An exposed phenylalanine near the start of the chain is the landmark of this site on a ribosomal L7Ae/L30e/S12e/Gadd45 family protein from Bacillales. Our binder, a 116-residue nanobody, meets both its side chain and its backbone. Every structure and every change in binding here comes from prediction, not from measurement.

Target sequence: MQFKVGAKQTTKMLEQNRATLVYVARDADPQMKEKIVHLCEQGGVPYQWVDTMELLGETCGIDVGAAMAALVPEEE

Starting nanobody: EVQLVESGGGLVQPGRSLTLSCAASGFTISNRASGWYRQAPGKQRELVAAIVGGSTYYADSVKGRFTISRDNAKNSIYLQMNSLRPEDTALYYCAANLKGSTSLYWGQGTQVTVSS

Here is the predicted structure of the unmutated complex.
């Protein structure tokens, strides 16, 4: 399982039906959160809230904050 | 040395309960995106339950029967499995994110077999 980070990557994974789980930061932009939650619900993909963008960045193993991320199966 | 060690698996009859434990060492499990996955023979590994902060998720097939929890003092996560069914038979894996990694770290797994 690998993290794909950011709104563009998360949207792409949801549209391709590759996301197993999505993380959304509670302090991310409200319009971005609404869009991603809608895509998750349309695709039947679970999502979890992470308190801050800083914590979500740490969760994904990057040096910066993240508004959202998708957890996806690794390709060989 | 980083380790995730699962325990508590076994052979049980349908309708019984088991508690799985996952002990983390070499890192602190609190505030990690962690969870339980399972893999039955010939099947893909599937997410069973996940926990990050105060947020939990359960697969539809286990909702109402399984409960994930975290004990920060014991540096562990747990899976309480009630009303077990033969289709819950699988190798159960604990997984968590590690600082600086873009992939989940995996334990070795513990076998759960539900059979008459």
């Amino acid at each position: 399982m690998q993290f794909k980070v950011g709104a563009k990557q998360t949207t792409k994974m949801l549209e391709q039906n590759r996301a197993t789980l999505v993380y959304v930061a509670r302090d991310a932009d409200p319009q971005m959160k609404e869009k991603i939650v809608h895509l998750c619900e349309q695709g039947g993909v679970p999502y979890q809230w992470v308190d801050t963008m800083e914590l979500l960045g740490e969760t994904c193993g990057i040096d910066v904050g993240a508004a959202m991320a998708a957890l996806v199966p690794e390709e060989e | 040395e980083v380790q995730l060690v699962e325990s508590g698996g076994g052979l049980v009859q349908p309708g019984r309960s088991l508690t799985l434990s996952c002990a983390a060492s070499g890192f602190t499990i609190s505030n990690r995106a962690s969870g339980w996955y399972r893999q039955a023979p010939g099947k893909q590994r599937e997410l069973v339950a996940a926990i990050v902060g105060g947020s939990t998720y359960y697969a539809d097939s286990v909702k109402g029967r399984f409960t994930i929890s975290r004990d920060n003092a014991k540096n562990s996560i747990y899976l309480q499995m009630n009303s077990l069914r033969p289709e819950d038979t699988a190798l159960y894996y604990c997984a968590a994110n590690l600082k600086g990694s873009t992939s989940l770290y995996w334990g070795q797994g513990t076998q759960v077999t539900v059979s008459s």

Numbering runs sequentially along each chain, not by an antibody scheme. In the binder's CDR3, Thr102 and Leu104 pair backbones with target Phe3 and Met1, while Asn97 and Ser103 hydrogen bond to target Thr59 and Glu74. CDR1 and CDR2 meet target Tyr23, and CDR2 also covers target Pro46 and Gln48. From the framework, Leu47 rests on target Thr20 and Leu21, and Trp106 on target Met1.

Q: True or false: relative to the starting design, mutating serine 101 to proline is predicted to favor binding.

A: False; it is predicted to disfavor binding strongly. Ser101 in CDR3 only grazes target Cys60 and Gly61, yet the proline design cannot be placed reliably on the target. Proline restricts the backbone, so it may distort the loop.

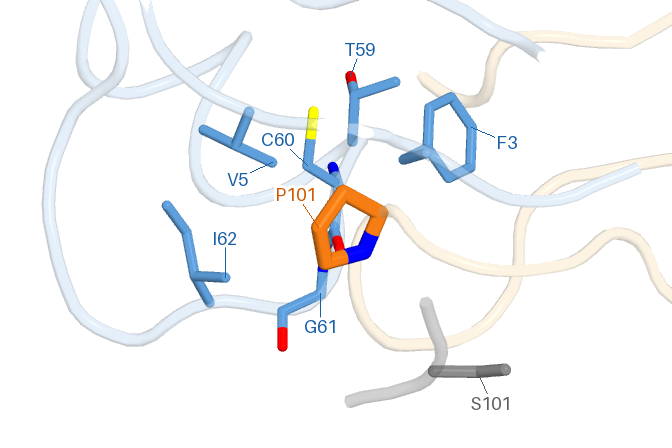
Serine 101 (gray) to proline (orange), overlaid on the earlier pose, with target residues including Cys60 and Gly61 in blue. These views use one predicted model apiece and draw its polar contacts as dashes; the discussion ignores those that don't recur across predictions.

Q: What's the likely effect of glycine 100 to asparagine?

A: A loss in predicted binding. Gly100 in CDR3 brushes target Gly61, and asparagine adds only a faint touch on target Asp63. The loop may need a backbone shape that comes most easily to glycine.

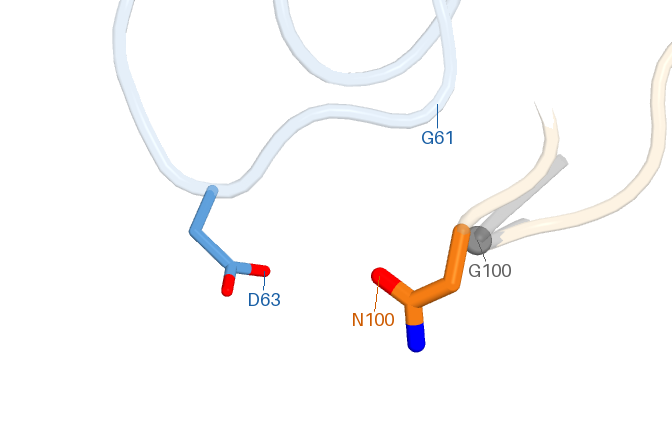
Glycine 100 to asparagine, with target Gly61 and Asp63.

Q: I'm curious: does glycine 100 to serine leave the target bound more firmly than the starting design does?

A: No, less firmly, by prediction. The light touch on target Gly61 becomes a hydrogen bond between backbones, so the contacts do not explain the loss. Perhaps giving up glycine's freedom costs more than the bond returns.

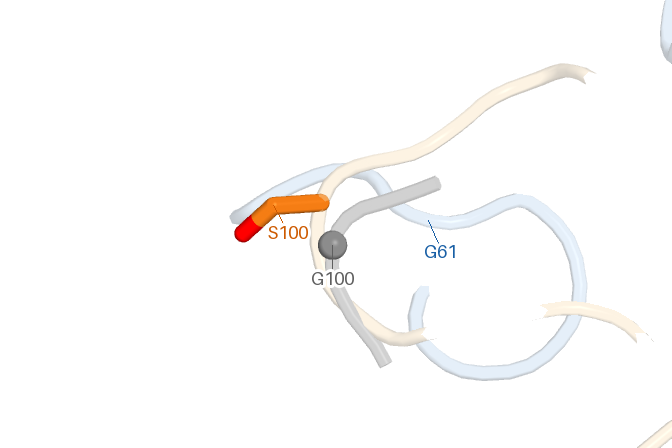
Glycine 100 to serine, with target Gly61.

Q: Does leucine 104 to isoleucine make the binder–target association less stable?

A: Yes, the modelled association becomes far less stable. Leu104 in CDR3 nestles among target Met1, Phe3 and Leu71 while bonding to the Met1 backbone. With isoleucine, no dependable binding arrangement emerges. The two side chains are equal in size and both hydrophobic, which suggests that shape matters here.

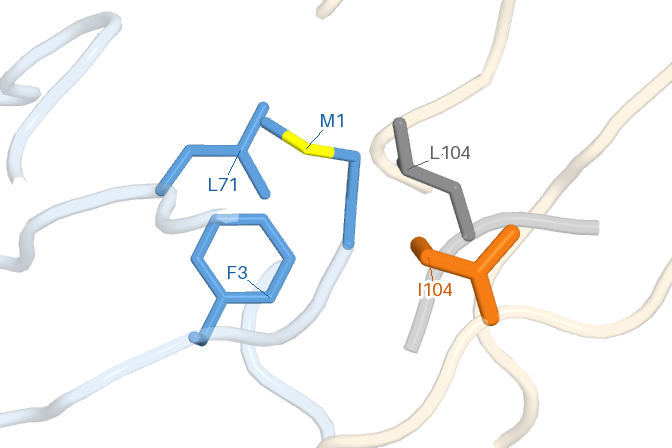
Leucine 104 to isoleucine, with target Met1, Phe3 and Leu71.

Q: Help me check this one: does valine 52 to histidine give a better binder than the starting design?

A: Yes, it is predicted to be the better binder. Val52 in CDR2 lies against target Tyr23, Gln48 and Val50. Histidine keeps Tyr23, reaches target Leu55 and hydrogen bonds to target Thr59. Its flat, polar ring plausibly helps by bridging a strand and a helix of the target. Binder Tyr37 also gains packing against target Met1, and binder Ser55 against target Gln48. This becomes the best design so far, and His52 is carried forward.

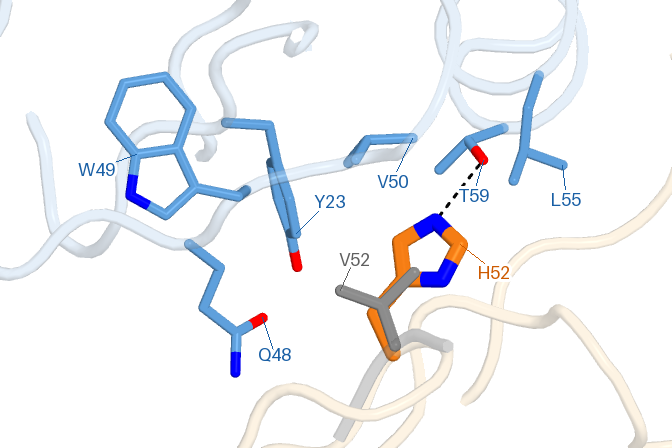
Valine 52 to histidine, with target Tyr23, Gln48, Val50, Leu55 and Thr59.

Q: True or false: relative to the best design so far, asparagine 97 to threonine would favor binding.

A: False; it is expected to disfavor binding. Asn97 contacts target Phe3 and Thr59 and bonds to the Thr59 backbone. Threonine keeps that bond and Phe3, but leans on target Cys60 instead of Thr59. Binder Asn31 gains a hydrogen bond and packing with target Glu58, and binder Ala33 reaches Phe3. However, binder His52 leaves target Leu55 and binder Leu104 leaves Phe3, losses that may outweigh the gains.

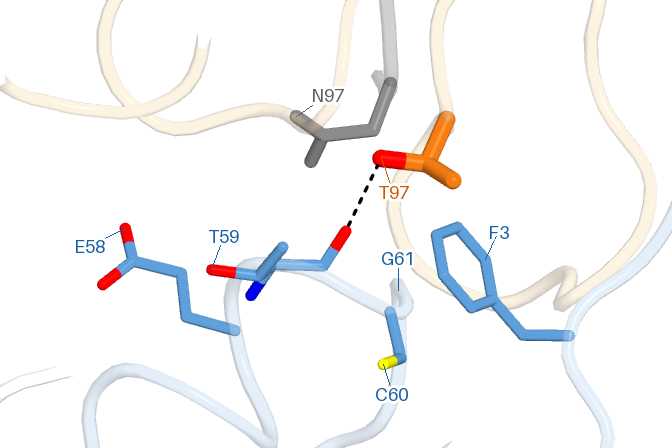
Asparagine 97 to threonine, with target Phe3, Glu58, Thr59 and Cys60.

Q: What's the likely effect of alanine 33 to valine?

A: A large loss in predicted binding. Ala33 in CDR1 sets its methyl group against target Tyr23, whereas the valine design finds no convincing fit. There is probably too little room for a branched side chain.

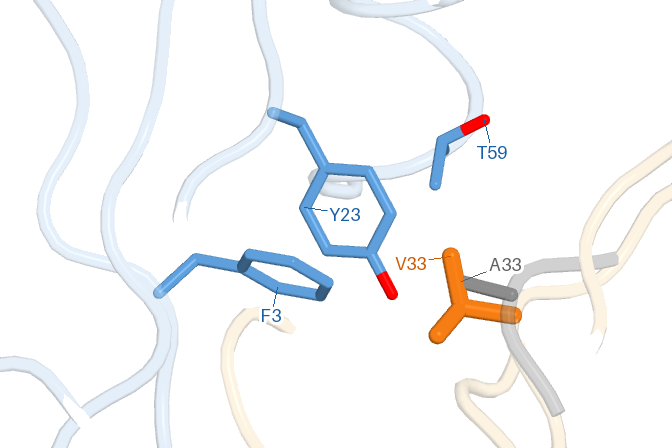
Alanine 33 to valine, with target Phe3, Tyr23 and Thr59.

Q: I'd welcome your insight: does alanine 50 to leucine hold the target more firmly than the best design so far?

A: No, far less firmly in the prediction. Ala50 in CDR2 just skims target Leu21 and Gln48, and with leucine the binder's placement becomes uncertain. Light contact need not mean there is a cavity to fill.

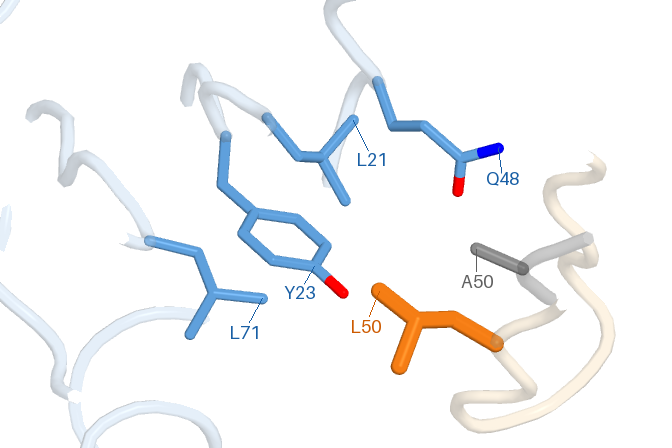
Alanine 50 to leucine, with target Leu21, Tyr23, Gln48 and Leu71.

Q: Does asparagine 97 to isoleucine make the association less stable?

A: Yes, it is computed to be much less stable, and no trustworthy complex forms. Isoleucine's side chain cannot make asparagine's hydrogen bond to the backbone of target Thr59. That may be why it fares worse than threonine, which keeps the bond.

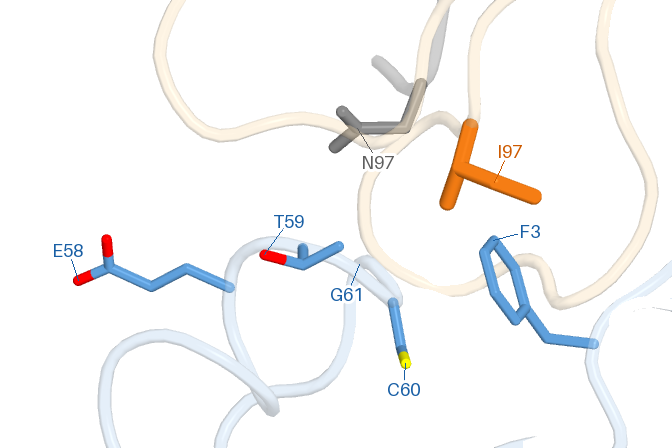
Asparagine 97 to isoleucine, with target Phe3, Thr59 and Cys60.

Q: I'd be grateful for a second opinion: is the serine 55 to alanine version a better binder than the best design so far?

A: No, they are predicted to be on par. Ser55 in CDR2 touches target Gln48, bonds to it through its own backbone, and also bonds to the backbone of target Trp49. Alanine retains only the packing against Gln48, so those hydrogen bonds seem to add little, perhaps because water can replace them. Serine stays.

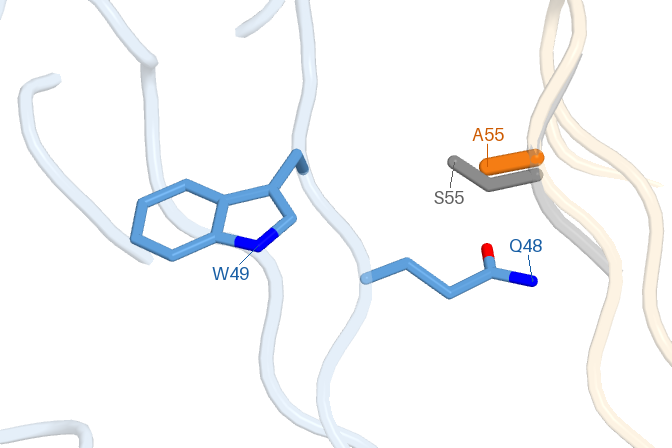
Serine 55 to alanine, with target Gln48 and Trp49.

Q: True or false: relative to the best design so far, histidine 52 to serine would favor binding.

A: False; predicted binding falls sharply. Serine still touches target Tyr23 but loses target Leu55 and the hydrogen bond to target Thr59, presumably because it is too short. Binder Asn97 also loses its packing against Thr59, and binder Leu104 against target Phe3. A new contact from binder Ala33 to Phe3 and a backbone bond from binder Gly100 to target Gly61 do not compensate.

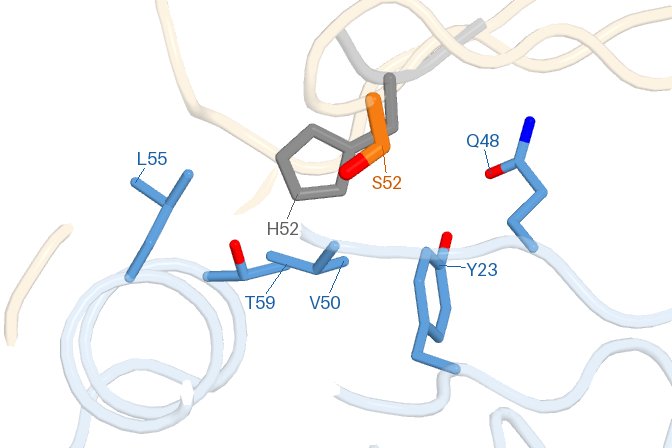
Histidine 52 to serine, with target Tyr23, Leu55 and Thr59.

Q: What's the likely effect of alanine 50 to tyrosine?

A: A large loss in computed binding. Alanine's slight contact with target Leu21 and Gln48 gives way to a design with no reliable position on the target. As with leucine, crowding is the likely cause.

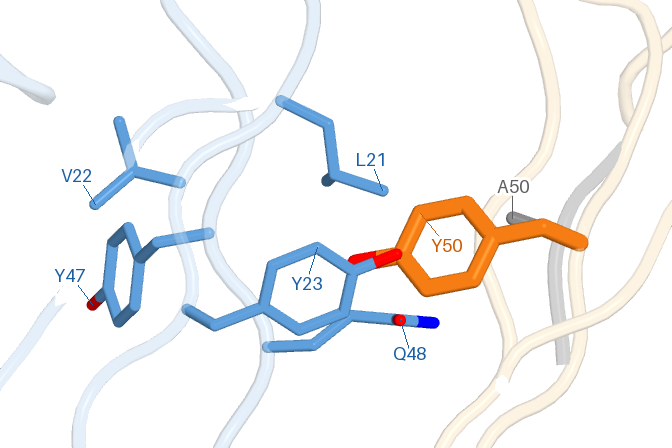
Alanine 50 to tyrosine, overlaid on the earlier pose, with target Leu21, Tyr23 and Gln48.

Q: I'm curious what you think: does leucine 104 to phenylalanine leave the target bound more firmly than the best design so far does?

A: No, it is predicted to be bound far less firmly. Leucine's fit among target Met1, Phe3 and Leu71 is not replaced by any credible arrangement. Together with isoleucine, this suggests that hydrophobicity alone does not satisfy the patch.

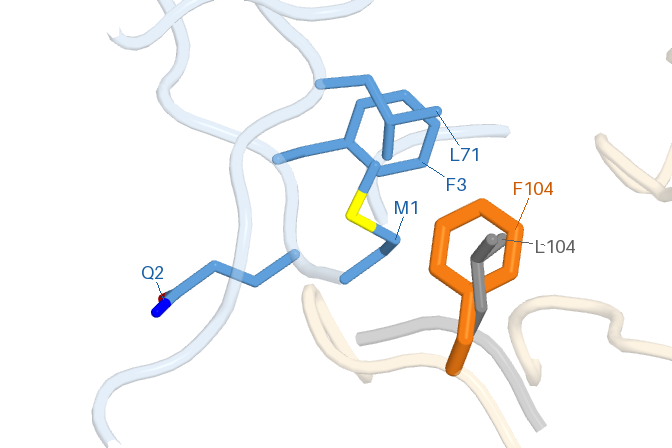
Leucine 104 to phenylalanine, with target Met1, Phe3 and Leu71.

Q: Does glycine 100 to alanine make the association less stable?

A: Yes, far less stable as modelled. Glycine lies lightly beside target Gly61, and adding a methyl group leaves the whole docking in doubt. A need for glycine's flexibility would fit all three mutations here, though the contacts do not say why alanine fares worst.

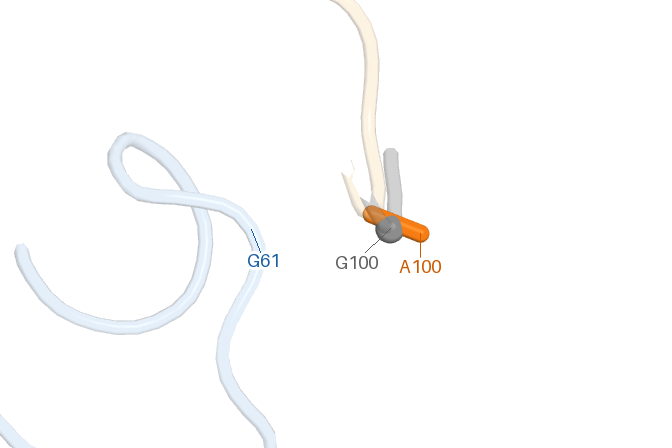
Glycine 100 to alanine, with target Gly61.

Q: Please check this with me: is the alanine 33 to tyrosine version a better binder than the best design so far?

A: No, it is expected to be a much poorer binder. Alanine sits against target Tyr23, while the tyrosine design has no well-defined binding mode. Aromatic rings can stack when given room, but valine and tyrosine both point to a tight space.

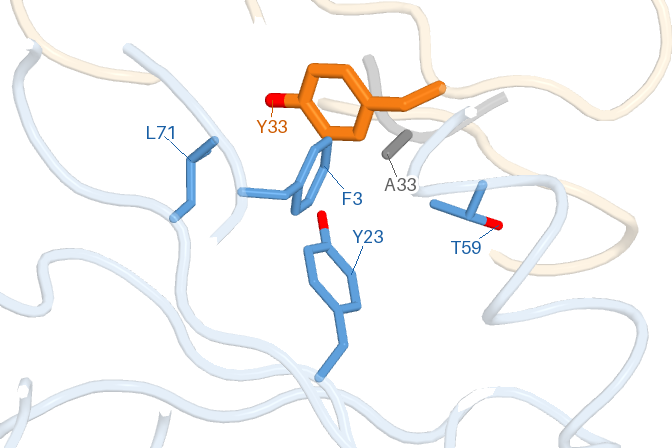
Alanine 33 to tyrosine, with target Phe3, Tyr23, Thr59 and Leu71.

Q: True or false: relative to the best design so far, tyrosine 57 to valine would favor binding.

A: True; it is predicted to favor binding strongly. In the best design so far, Tyr57 in CDR2 rests only on target Pro46, whereas valine meets both Pro46 and target Gln48. Binder Leu47 also trades target Thr20 for Pro46. The compact side chain may let this edge of the binder settle closer, although such modest contact changes do not fully explain so large a gain. Val57 is kept.

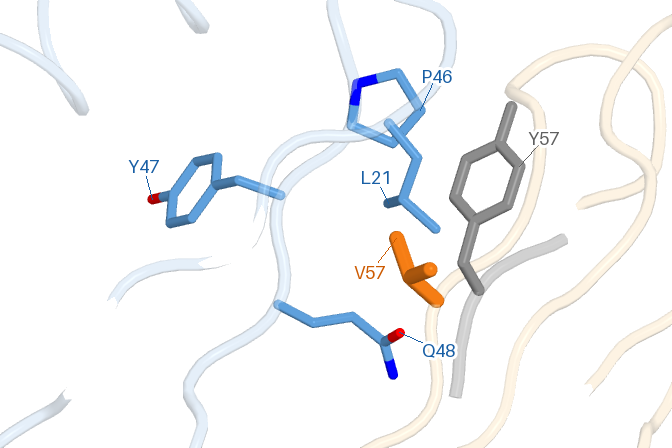
Tyrosine 57 to valine, with target Leu21, Pro46 and Gln48.

The best design overall carries valine 52 to histidine and tyrosine 57 to valine. It is predicted to bind far better than the start, and its interface is modelled with confidence.

Final nanobody: EVQLVESGGGLVQPGRSLTLSCAASGFTISNRASGWYRQAPGKQRELVAAIHGGSTVYADSVKGRFTISRDNAKNSIYLQMNSLRPEDTALYYCAANLKGSTSLYWGQGTQVTVSS

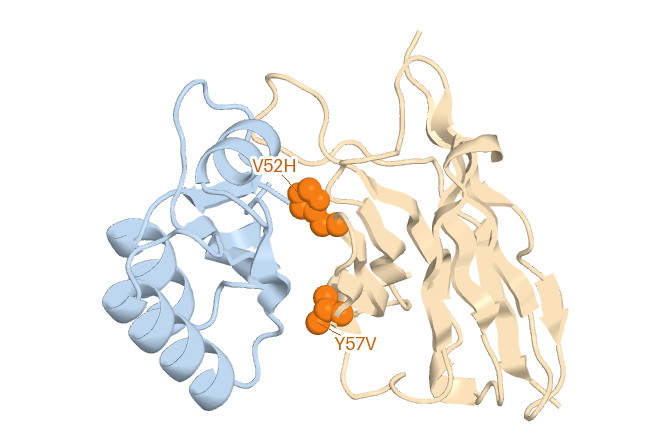
The final complex, with the target pale blue, the binder pale orange, and binder His52 and Val57 as orange spheres.

So what does this target want? At its N-terminus, the predictions favor a CDR3 that pairs backbones with target Met1 and Phe3, with leucine at binder position 104 fitted against those residues and target Leu71. Binder Tyr37 and Trp106 also cover Met1, and binder Ser103 bonds to target Glu74, though these positions are untested.

Around target Thr59, the predictions favor polar side chains of suitable reach: binder Asn97 to bond with its backbone, and binder His52 to bond with it while lying against target Tyr23, Val50 and Leu55. Beside target Pro46 and Gln48, they prefer compact valine to tyrosine at binder position 57, and accept either serine or alanine at 55.

In the binder, they disfavor bulk at Ala33 and Ala50, a side chain at Gly100, proline at 101, serine at 52, threonine or isoleucine at 97, and isoleucine or phenylalanine at 104. Several of these residues hardly touch the target, so light contact is no sign that a position is free to change.